# Side-chain edits in a nanobody against the toxin HigB-2

A tryptophan on a helix near the N-terminus is the landmark of this site on HigB-2, a toxin from Enterobacterales. Acidic side chains lie nearby, and the site continues across strand residues to a largely nonpolar face of the C-terminal helix.

Target sequence: MLHFIETPIFERWINDLLTPDEYQKFQAHLLTDPTAGPTISHTGGCRKIRWALPAKGKSGGIRVIYYYLTTDGEIHLLYAYPKSEQENLTDAQKAVMKKFAELIEAAK

Starting nanobody (VHH): DVQLVESGGGLVQPGGSLRLSCAASGFTIYDAIMSWFRQAPGKEREFIGAIYDRGGRTYYAVSEKGRFTISRDNSKNTLYLQMNSLRPEDTAVYYCAALTAYREGGTSILAEYWGQGTLVTVSS

The two are predicted to dock like this:
Amino acid sequence: MLHFIETPIFERWINDLLTPDEYQKFQAHLLTDPTAGPTISHTGGCRKIRWALPAKGKSGGIRVIYYYLTTDGEIHLLYAYPKSEQENLTDAQKAVMKKFAELIEAAK
Amino acid sequence: DVQLVESGGGLVQPGGSLRLSCAASGFTIYDAIMSWFRQAPGKEREFIGAIYDRGGRTYYAVSEKGRFTISRDNSKNTLYLQMNSLRPEDTAVYYCAALTAYREGGTSILAEYWGQGTLVTVSS
Repeated sequence: MLHFIETPIFERWINDLLTPDEYQKFQAHLLTDPTAGPTISHTGGCRKIRWALPAKGKSGGIRVIYYYLTTDGEIHLLYAYPKSEQENLTDAQKAVMKKFAELIEAAK
Repeated sequence: DVQLVESGGGLVQPGGSLRLSCAASGFTIYDAIMSWFRQAPGKEREFIGAIYDRGGRTYYAVSEKGRFTISRDNSKNTLYLQMNSLRPEDTAVYYCAALTAYREGGTSILAEYWGQGTLVTVSS
């Protein structure tokens, strides 16, 4: 069974970006296919998934960064940001995401 | 002006106990992943454990199972490491670390912070 584990960073941002109903739909989508987001190079295997928000108009999409720990069936929701803020993570942000992935692996 | 300040280190006899503190300023630890690491002389920095989510779920390195306990006091913005049954092999500099985020100019900044460390010596 798959489990969502939210970082405090993700929880803080997702509450600003999605209503509870929108978030539930996102979670349901990701449970269908945890590998739907492609991996991001130089992040130790973190993934990015794009999520459209039809009710929010043309610029309403978000990006979610997560780590799928397949052996334990865990989906670690690390970070979220609006499409309008940026398209791709910066090199500095990738380095922080890699440290998240390393923390998750070390703790297993 | 983020700052992490570890304290509580010192000399302790084998079998003894010690409680380390990490006082944070410039951010709220409730909004961050807070971690403990240690580094013995000549060795790589080693993960001890972390408080991962707002519910206070804790994660520990397998090798530290059962002897060390991580906790926090959000009202004091302080992270703790309780160490029991100490051995000479636990001698190291102990570091507090934080992974967090803040907004600057409408852009999110993801950041990593480290304290300066506190020395723990386990010796007769």

Every structure and effect described here is a computed prediction, not a measurement. Numbering is sequential along each chain and follows no antibody scheme. Each step edits the binder and is compared with the current lead, initially the starting design.

## Step 1: Tyr30→Ser and Ser35→Ile

If Tyr30→Ser and Ser35→Ile are engineered into this binder, the target is predicted to find it a looser partner. Both original CDR1 residues are peripheral: Tyr30 grazes target Pro8, and Ser35 grazes target Leu103. The variant cannot be placed reliably on the target, so contacts cannot tell us which edit is responsible.

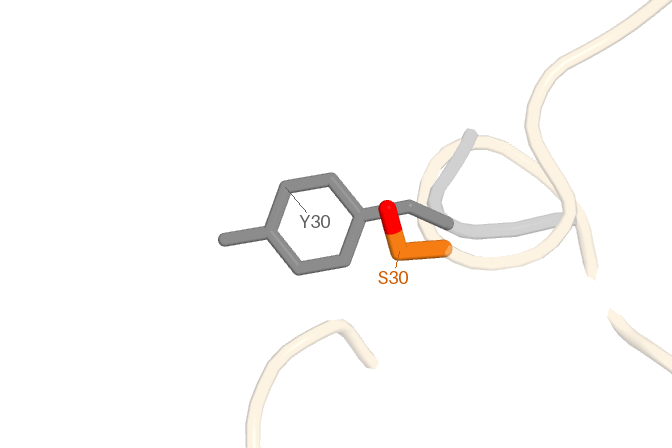
Close-up of Tyr30→Ser, with the old side chain gray and the new one orange; target residues, blue in other close-ups, are too distant to be drawn. Here and below, any dashes link polar atoms that lie close in one sampled model; the text counts only contacts that most of the models share.

## Step 2: Leu110→Asp

What Leu110→Asp does to predicted binding is weaken it. This CDR3 leucine rests against target Tyr79, Gln93 and Val96. The aspartate variant has no trustworthy pose, but a short, charged side chain would plausibly pay to shed its water while replacing little of that packing.

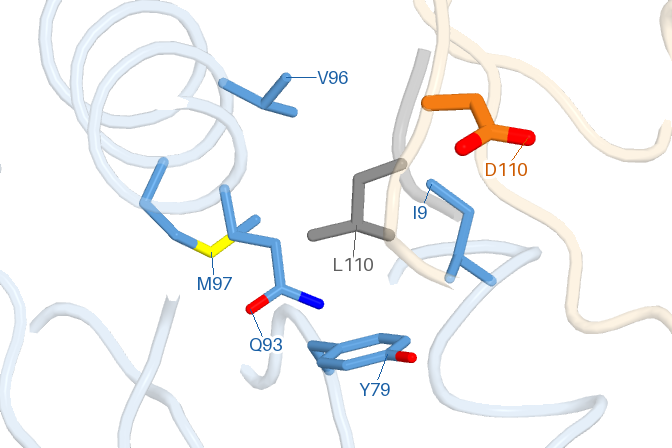
Leu110→Asp with target Ile9, Tyr79, Gln93, Val96 and Met97.

## Step 3: Tyr102→Ile

Adding Tyr102→Ile is expected to make binding no different. In CDR3, Tyr102 only brushes target Arg12 and Trp13, and isoleucine finds no lasting partner. Binder Ala101 loses contact with target Ile9, and binder Ser108 loses a hydrogen bond to target Glu85, apparently at little cost. The starting design remains the current lead.

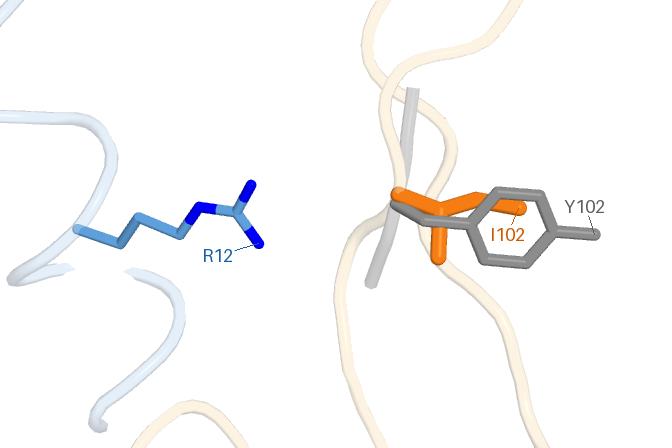
Tyr102→Ile beside target Arg12.

## Step 4: Leu99→Ile and Ser108→His

Leu99→Ile with Ser108→His is a large gain for predicted binding. Both sit in CDR3. Ile99 keeps the leucine's contact with target Phe100 and adds target Val96.

Binder Ser108 hydrogen-bonds to target Tyr79 and Glu85. Histidine gives up Tyr79, keeps the side-chain and backbone hydrogen bonds to Glu85, adds one to target Asp16, and lies against target Trp13, Pro82 and Glu85. Binder Arg103 also moves its salt bridge from Glu85 to Asp16. A ring that both packs and hydrogen-bonds seems well suited to this aromatic, acidic patch, although the step does not separate the edits. Both are carried forward.

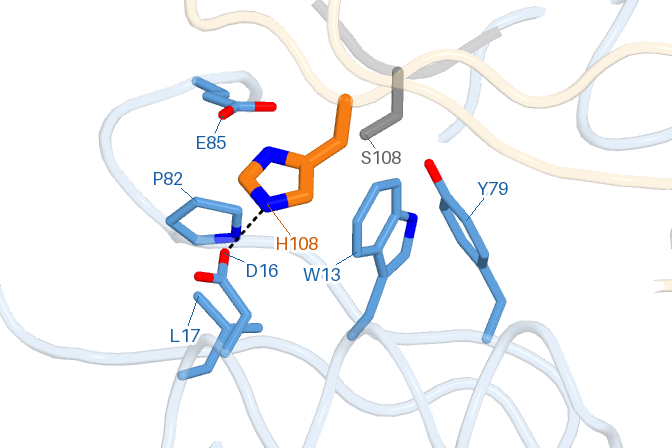
Ser108→His with target Trp13, Asp16, Tyr79, Pro82 and Glu85.

## Step 5: Ile99→Leu and Thr107→Gly

With Ile99→Leu and Thr107→Gly built in, the target is expected to find the binder a looser partner. The restored leucine still reaches target Val96 and Phe100, along with Ile9, while binder position 107 skims target Glu85 either way. These contacts do not explain the loss. Glycine may make CDR3 too flexible, or isoleucine may fit better at 99.

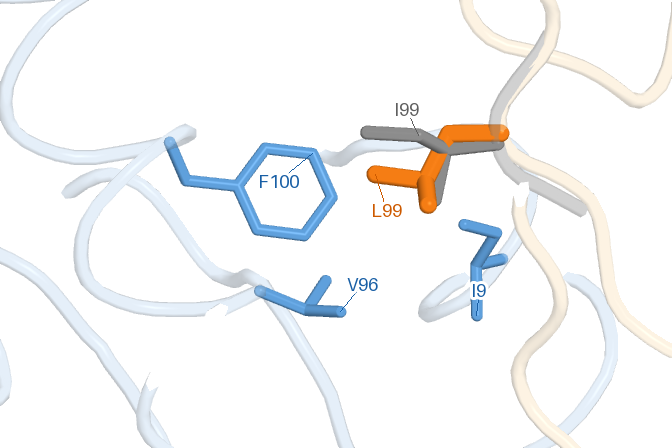
Ile99→Leu with target Ile9, Val96 and Phe100.

## Step 6: Tyr30→Arg and Arg54→Gln

What Tyr30→Arg and Arg54→Gln do to modelled binding is weaken it. Binder position 30 stays at the fringe of target Pro8. In CDR2, Gln54 keeps the arginine's packing against target Pro8 and Glu11 but, being neutral, loses the salt bridge to Glu11. That may contribute, though the loss could equally come from replacing Tyr30, which also changes in step 1.

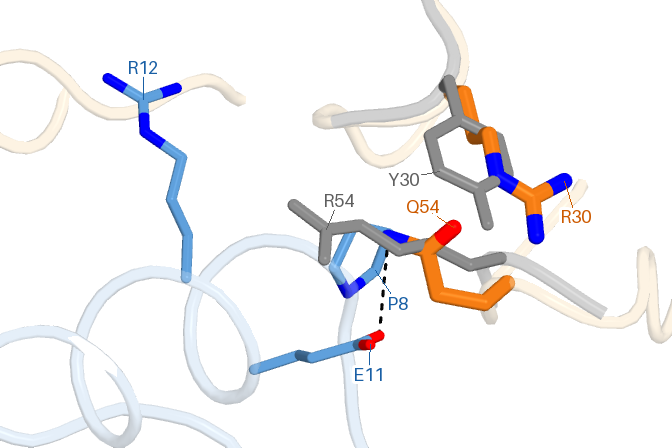
Arg54→Gln and Tyr30→Arg with target Pro8, Glu11 and Arg12.

## Step 7: Leu110→Ile

Adding Leu110→Ile is predicted to make binding much weaker. Both isomers touch target Ile9, Tyr79 and Val96, so the list of partners offers no explanation. Shape is a reasonable guess: isoleucine branches next to the backbone, which shifts its bulk and restricts its conformations.

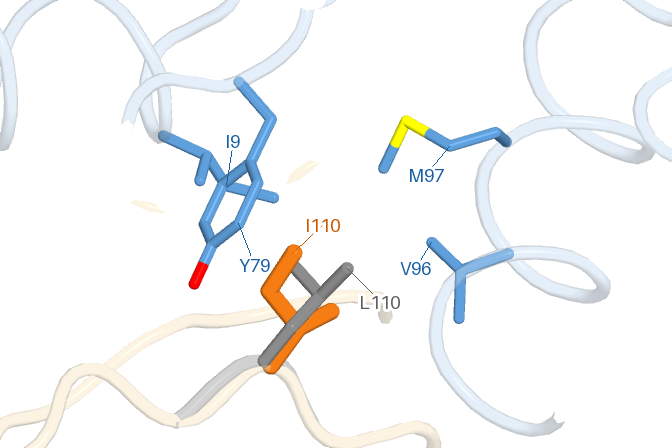
Leu110→Ile with target Ile9, Tyr79, Val96 and Met97.

## Step 8: Asp53→Ser and Arg103→Glu

Asp53→Ser with Arg103→Glu is a large loss for computed binding. CDR2 position 53 has only glancing contacts before and after. In CDR3, Arg103 forms a salt bridge with target Asp16, whereas glutamate holds no steady contact and is probably repelled by the acidic patch. Binder Ile99 also parts from target Val96, and binder His108 from target Pro82, suggesting a wider disturbance of the loop. Either edit could contribute.

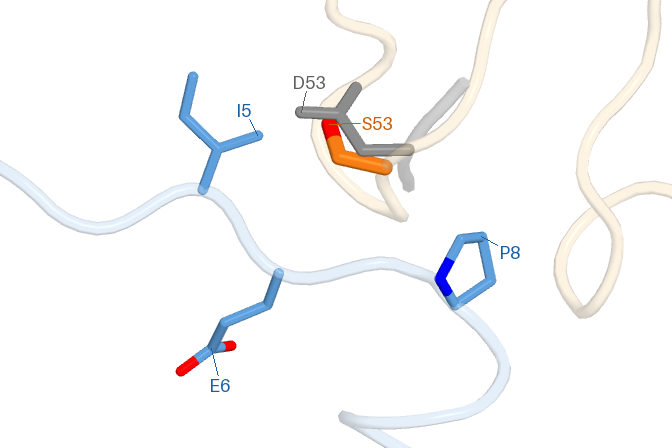
Asp53→Ser with target Ile5, Glu6 and Pro8.

## Step 9: Thr107→Lys

If Thr107→Lys is engineered into CDR3, the target is predicted to find the binder a tighter partner. Like threonine, lysine only grazes target Glu85, and no salt bridge appears. Elsewhere, binder Leu110 regains contact with target Gln93. Longer-range attraction to the acidic patch could explain the gain, although the contacts do not establish this. Lys107 joins the current lead.

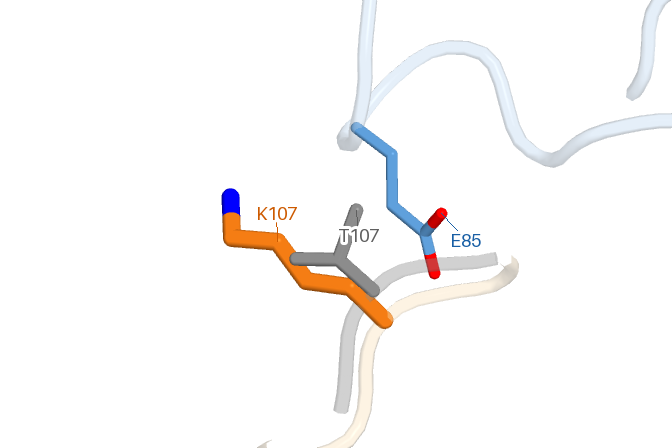
Thr107→Lys beside target Glu85.

## Step 10: Asp53→Ser

What Asp53→Ser alone does to predicted binding is weaken it. Aspartate brushes target Ile5, Glu6 and Pro8, and serine drops Ile5. Binder Ile33, Tyr52 and Leu110 lose packing against target Pro8, His76 and Gln93, respectively, while binder Arg57 gains a salt bridge to target Glu74.

Asp53 may therefore work indirectly, by shaping CDR2. The larger loss in step 8 suggests that Arg103→Glu does harm of its own, although the backgrounds differ.

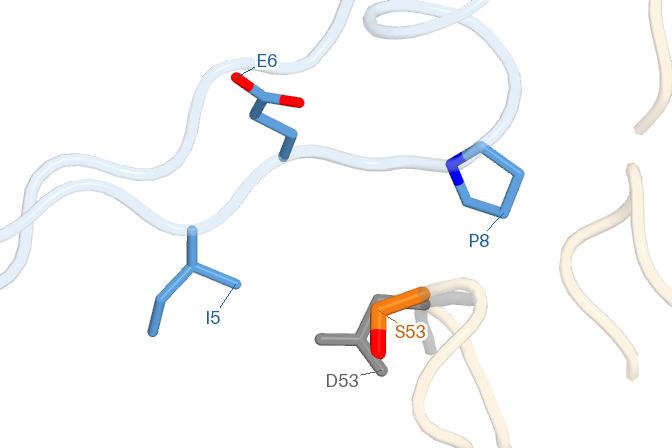
Asp53→Ser near target Ile5, Glu6 and Pro8.

## Step 11: Tyr59→Glu

Adding Tyr59→Glu is expected to make binding much weaker. This CDR2 tyrosine spreads across target His76, Leu103, Ile104 and Ala107, of which glutamate reaches only Ala107. The likely cost is exchanging a broad ring for a charge on a mostly nonpolar surface. The salt bridge from binder Arg57 to target Glu74 appears again without rescuing the design.

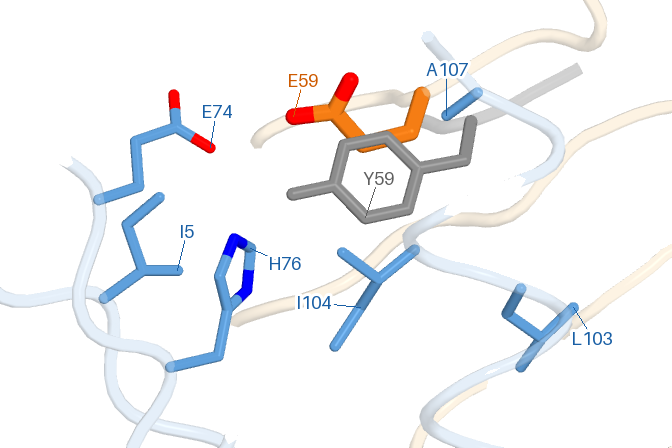
Tyr59→Glu with target Glu74, His76, Leu103, Ile104 and Ala107.

## Step 12: Tyr52→Val and Glu112→Ala

Tyr52→Val with Glu112→Ala is a loss for modelled binding. In CDR2, Tyr52 nestles among target Ile5, Thr7, His76, Leu103 and Ile104 and hydrogen-bonds to His76, while the smaller valine makes only faint contacts. In CDR3, Ala112 touches target Val96 but cannot replace the glutamate's salt bridge to target Lys99. Each edit removes a plausible source of affinity, so the blame cannot be divided.

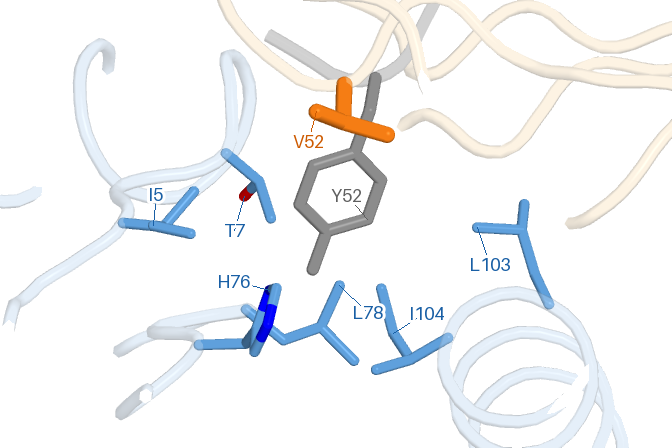
Tyr52→Val with target Ile5, Thr7, His76, Leu78, Leu103 and Ile104.

## Step 13: Leu110→His

If Leu110→His goes into the binder, the target is predicted to find it a far looser partner. Leucine sits against target Ile9, Tyr79, Gln93 and Val96, and the histidine variant gives no dependable pose to compare. Taken with the aspartate and isoleucine results, this suggests a pocket that selects for both nonpolar character and leucine's shape.

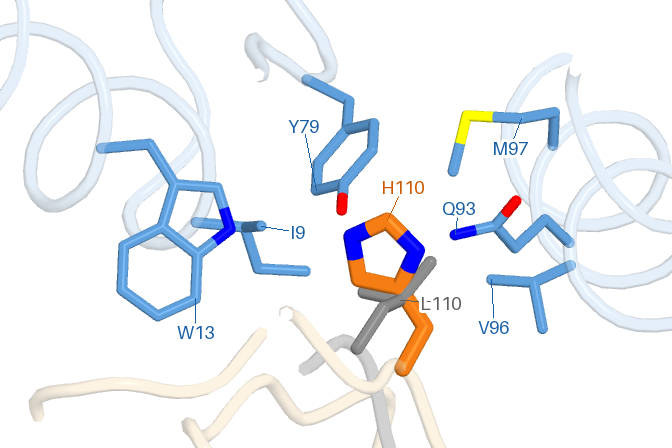
Leu110→His with target Ile9, Trp13, Tyr79, Gln93, Val96 and Met97.

## Step 14: Thr100→Tyr

What Thr100→Tyr does to computed binding is weaken it. The CDR3 threonine hardly reaches target Ile9, whereas tyrosine hydrogen-bonds to target Arg12. However, binder Ile33 trades target Pro8 for Ile9, and binder Leu110 loses target Gln93. Accommodating the larger ring may cost more than its hydrogen bond returns.

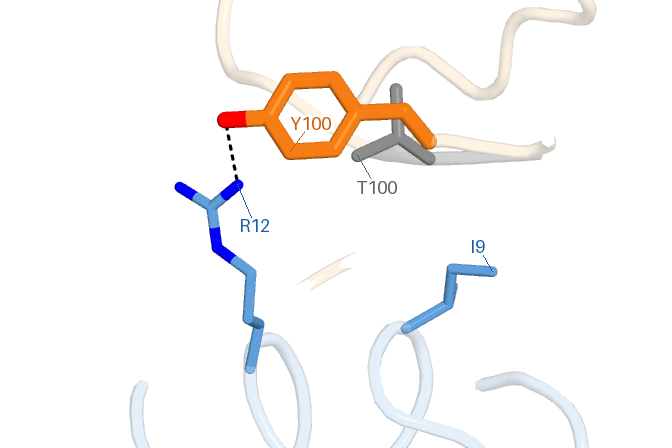
Thr100→Tyr with target Ile9 and Arg12.

## Step 15: His108→Thr

Adding His108→Thr is predicted to make binding much weaker. Threonine still touches target Trp13 and hydrogen-bonds to target Glu85, and it adds contact with target Tyr79 and a backbone hydrogen bond to target Gln93. It lacks the histidine's reach to target Pro82 and Asp16, and binder Arg103 loses its Asp16 salt bridge too. Engaging Asp16 thus looks like an important part of the histidine's role.

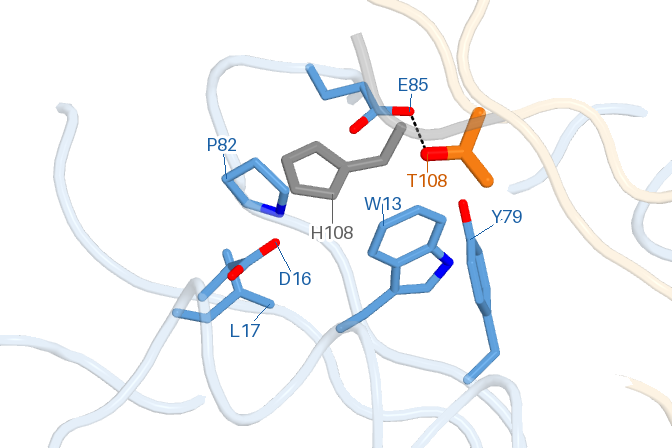
His108→Thr with target Trp13, Asp16, Tyr79, Pro82 and Glu85.

## Step 16: Asp53→Asn and Arg54→Lys

Asp53→Asn with Arg54→Lys is predicted to be binding-neutral, and the current lead stays. Asparagine keeps the aspartate's light contacts with target Ile5, Glu6 and Pro8. Lysine lies against target Pro8 and Glu11 without the arginine's salt bridge. Unless the edits offset each other, shape matters more than charge at binder position 53, and that bridge is dispensable, making it a doubtful explanation for step 6.

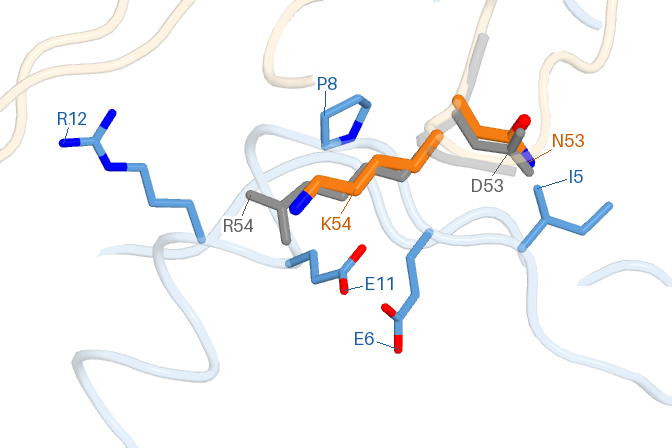
Arg54→Lys and Asp53→Asn with target Ile5, Glu6, Pro8, Glu11 and Arg12.

## Step 17: His108→Val

With His108→Val built in, the target is expected to find the binder a far looser partner. Valine leans on target Trp13 and Tyr79 but makes none of the histidine's hydrogen bonds to target Asp16 and Glu85. Binder Ile99 also loses target Ile9 and Val96. Nonpolar contact with the tryptophan does not seem to be enough.

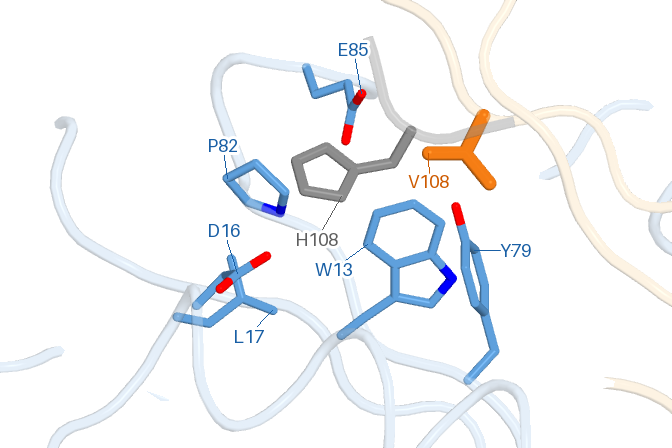
His108→Val with target Trp13, Asp16, Tyr79, Pro82 and Glu85.

## Step 18: Ile33→Val

What Ile33→Val does to predicted binding is strengthen it. One carbon smaller, this CDR1 residue keeps target Thr7 and Phe100 and lets go of target Pro8, while binder Ile99 loses target Ile9. No new contact accounts for the gain, though the smaller side chain may relieve crowding. Val33 is carried forward.

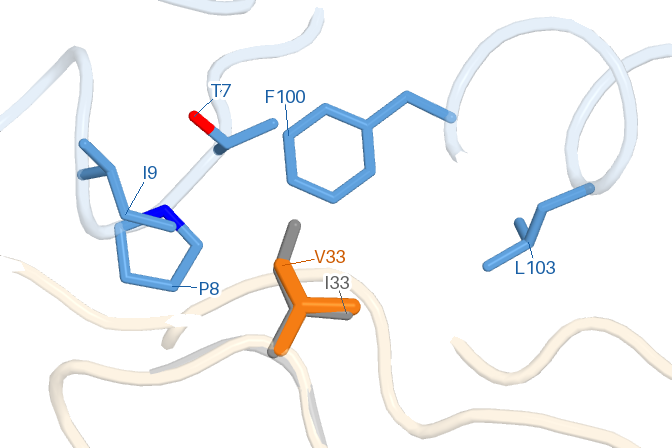
Ile33→Val with target Thr7, Pro8, Ile9, Phe100 and Leu103.

## Step 19: Tyr52→Phe and Tyr59→Phe

Adding Tyr52→Phe and Tyr59→Phe is expected to make binding weaker. Both rings stay engaged, Phe52 with target Thr7, Leu78, Phe100, Leu103 and Ile104, and Phe59 with target Leu103, Ile104 and Ala107. Both lose target His76, however, including the hydrogen bond from Tyr52. The hydroxyls may orient the rings at the polar edge of this surface, but neither is tested alone.

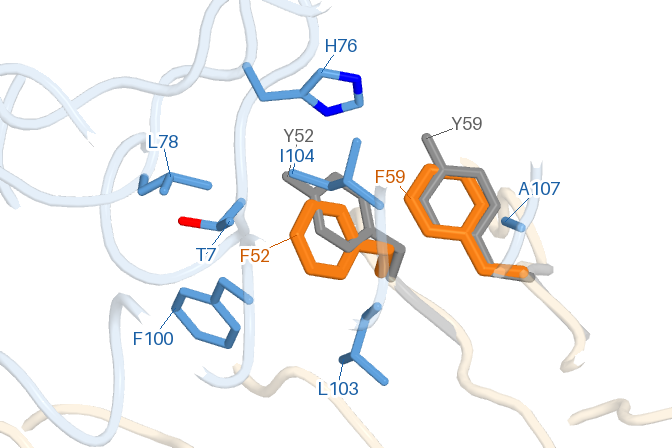
Tyr52→Phe and Tyr59→Phe with target Thr7, His76, Leu78, Phe100, Leu103, Ile104 and Ala107.

## The final design

The best design overall comes from step 18 and carries Ile33→Val, Leu99→Ile, Thr107→Lys and Ser108→His. Its predicted binding is far better than that of the starting design, and its interface is modelled with confidence.

Final sequence: DVQLVESGGGLVQPGGSLRLSCAASGFTIYDAVMSWFRQAPGKEREFIGAIYDRGGRTYYAVSEKGRFTISRDNSKNTLYLQMNSLRPEDTAVYYCAAITAYREGGKHILAEYWGQGTLVTVSS

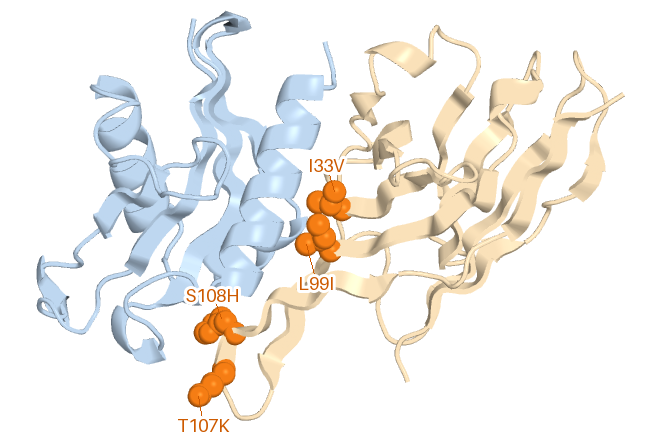
The whole final complex, with the target pale blue, the binder pale orange and the side chains that differ from the start as orange spheres.

## What HigB-2 wants from a binder

Around target Trp13, Asp16 and Glu85, the predictions favor a hydrogen-bonding ring with positive charge nearby, supplied by binder His108, Arg103 and Lys107. Beside that patch, they favor leucine specifically at binder position 110, against target Ile9, Tyr79, Gln93 and Val96.

Along the target's C-terminal helix, the best-ranked design places the compact, nonpolar Val33 and Ile99 against target Phe100. Binder Tyr52 and Tyr59 span target Leu103 and the neighboring strand's His76. Binder Glu112 pairs with target Lys99, although its contribution, like that of Ile99, is never isolated. Binder position 102 tolerates isoleucine, and positions 53 and 54 accept asparagine and lysine together.

The predictions argue most strongly against threonine or valine at binder position 108, isoleucine or histidine at 110, and glutamate at 59 and probably 103. They also disfavor aspartate at 110, serine at 53, tyrosine at 100 and removing the hydroxyls at 52 and 59 together. Overall, they appear to reward close fit more reliably than an added hydrogen bond or salt bridge at the edge of the site.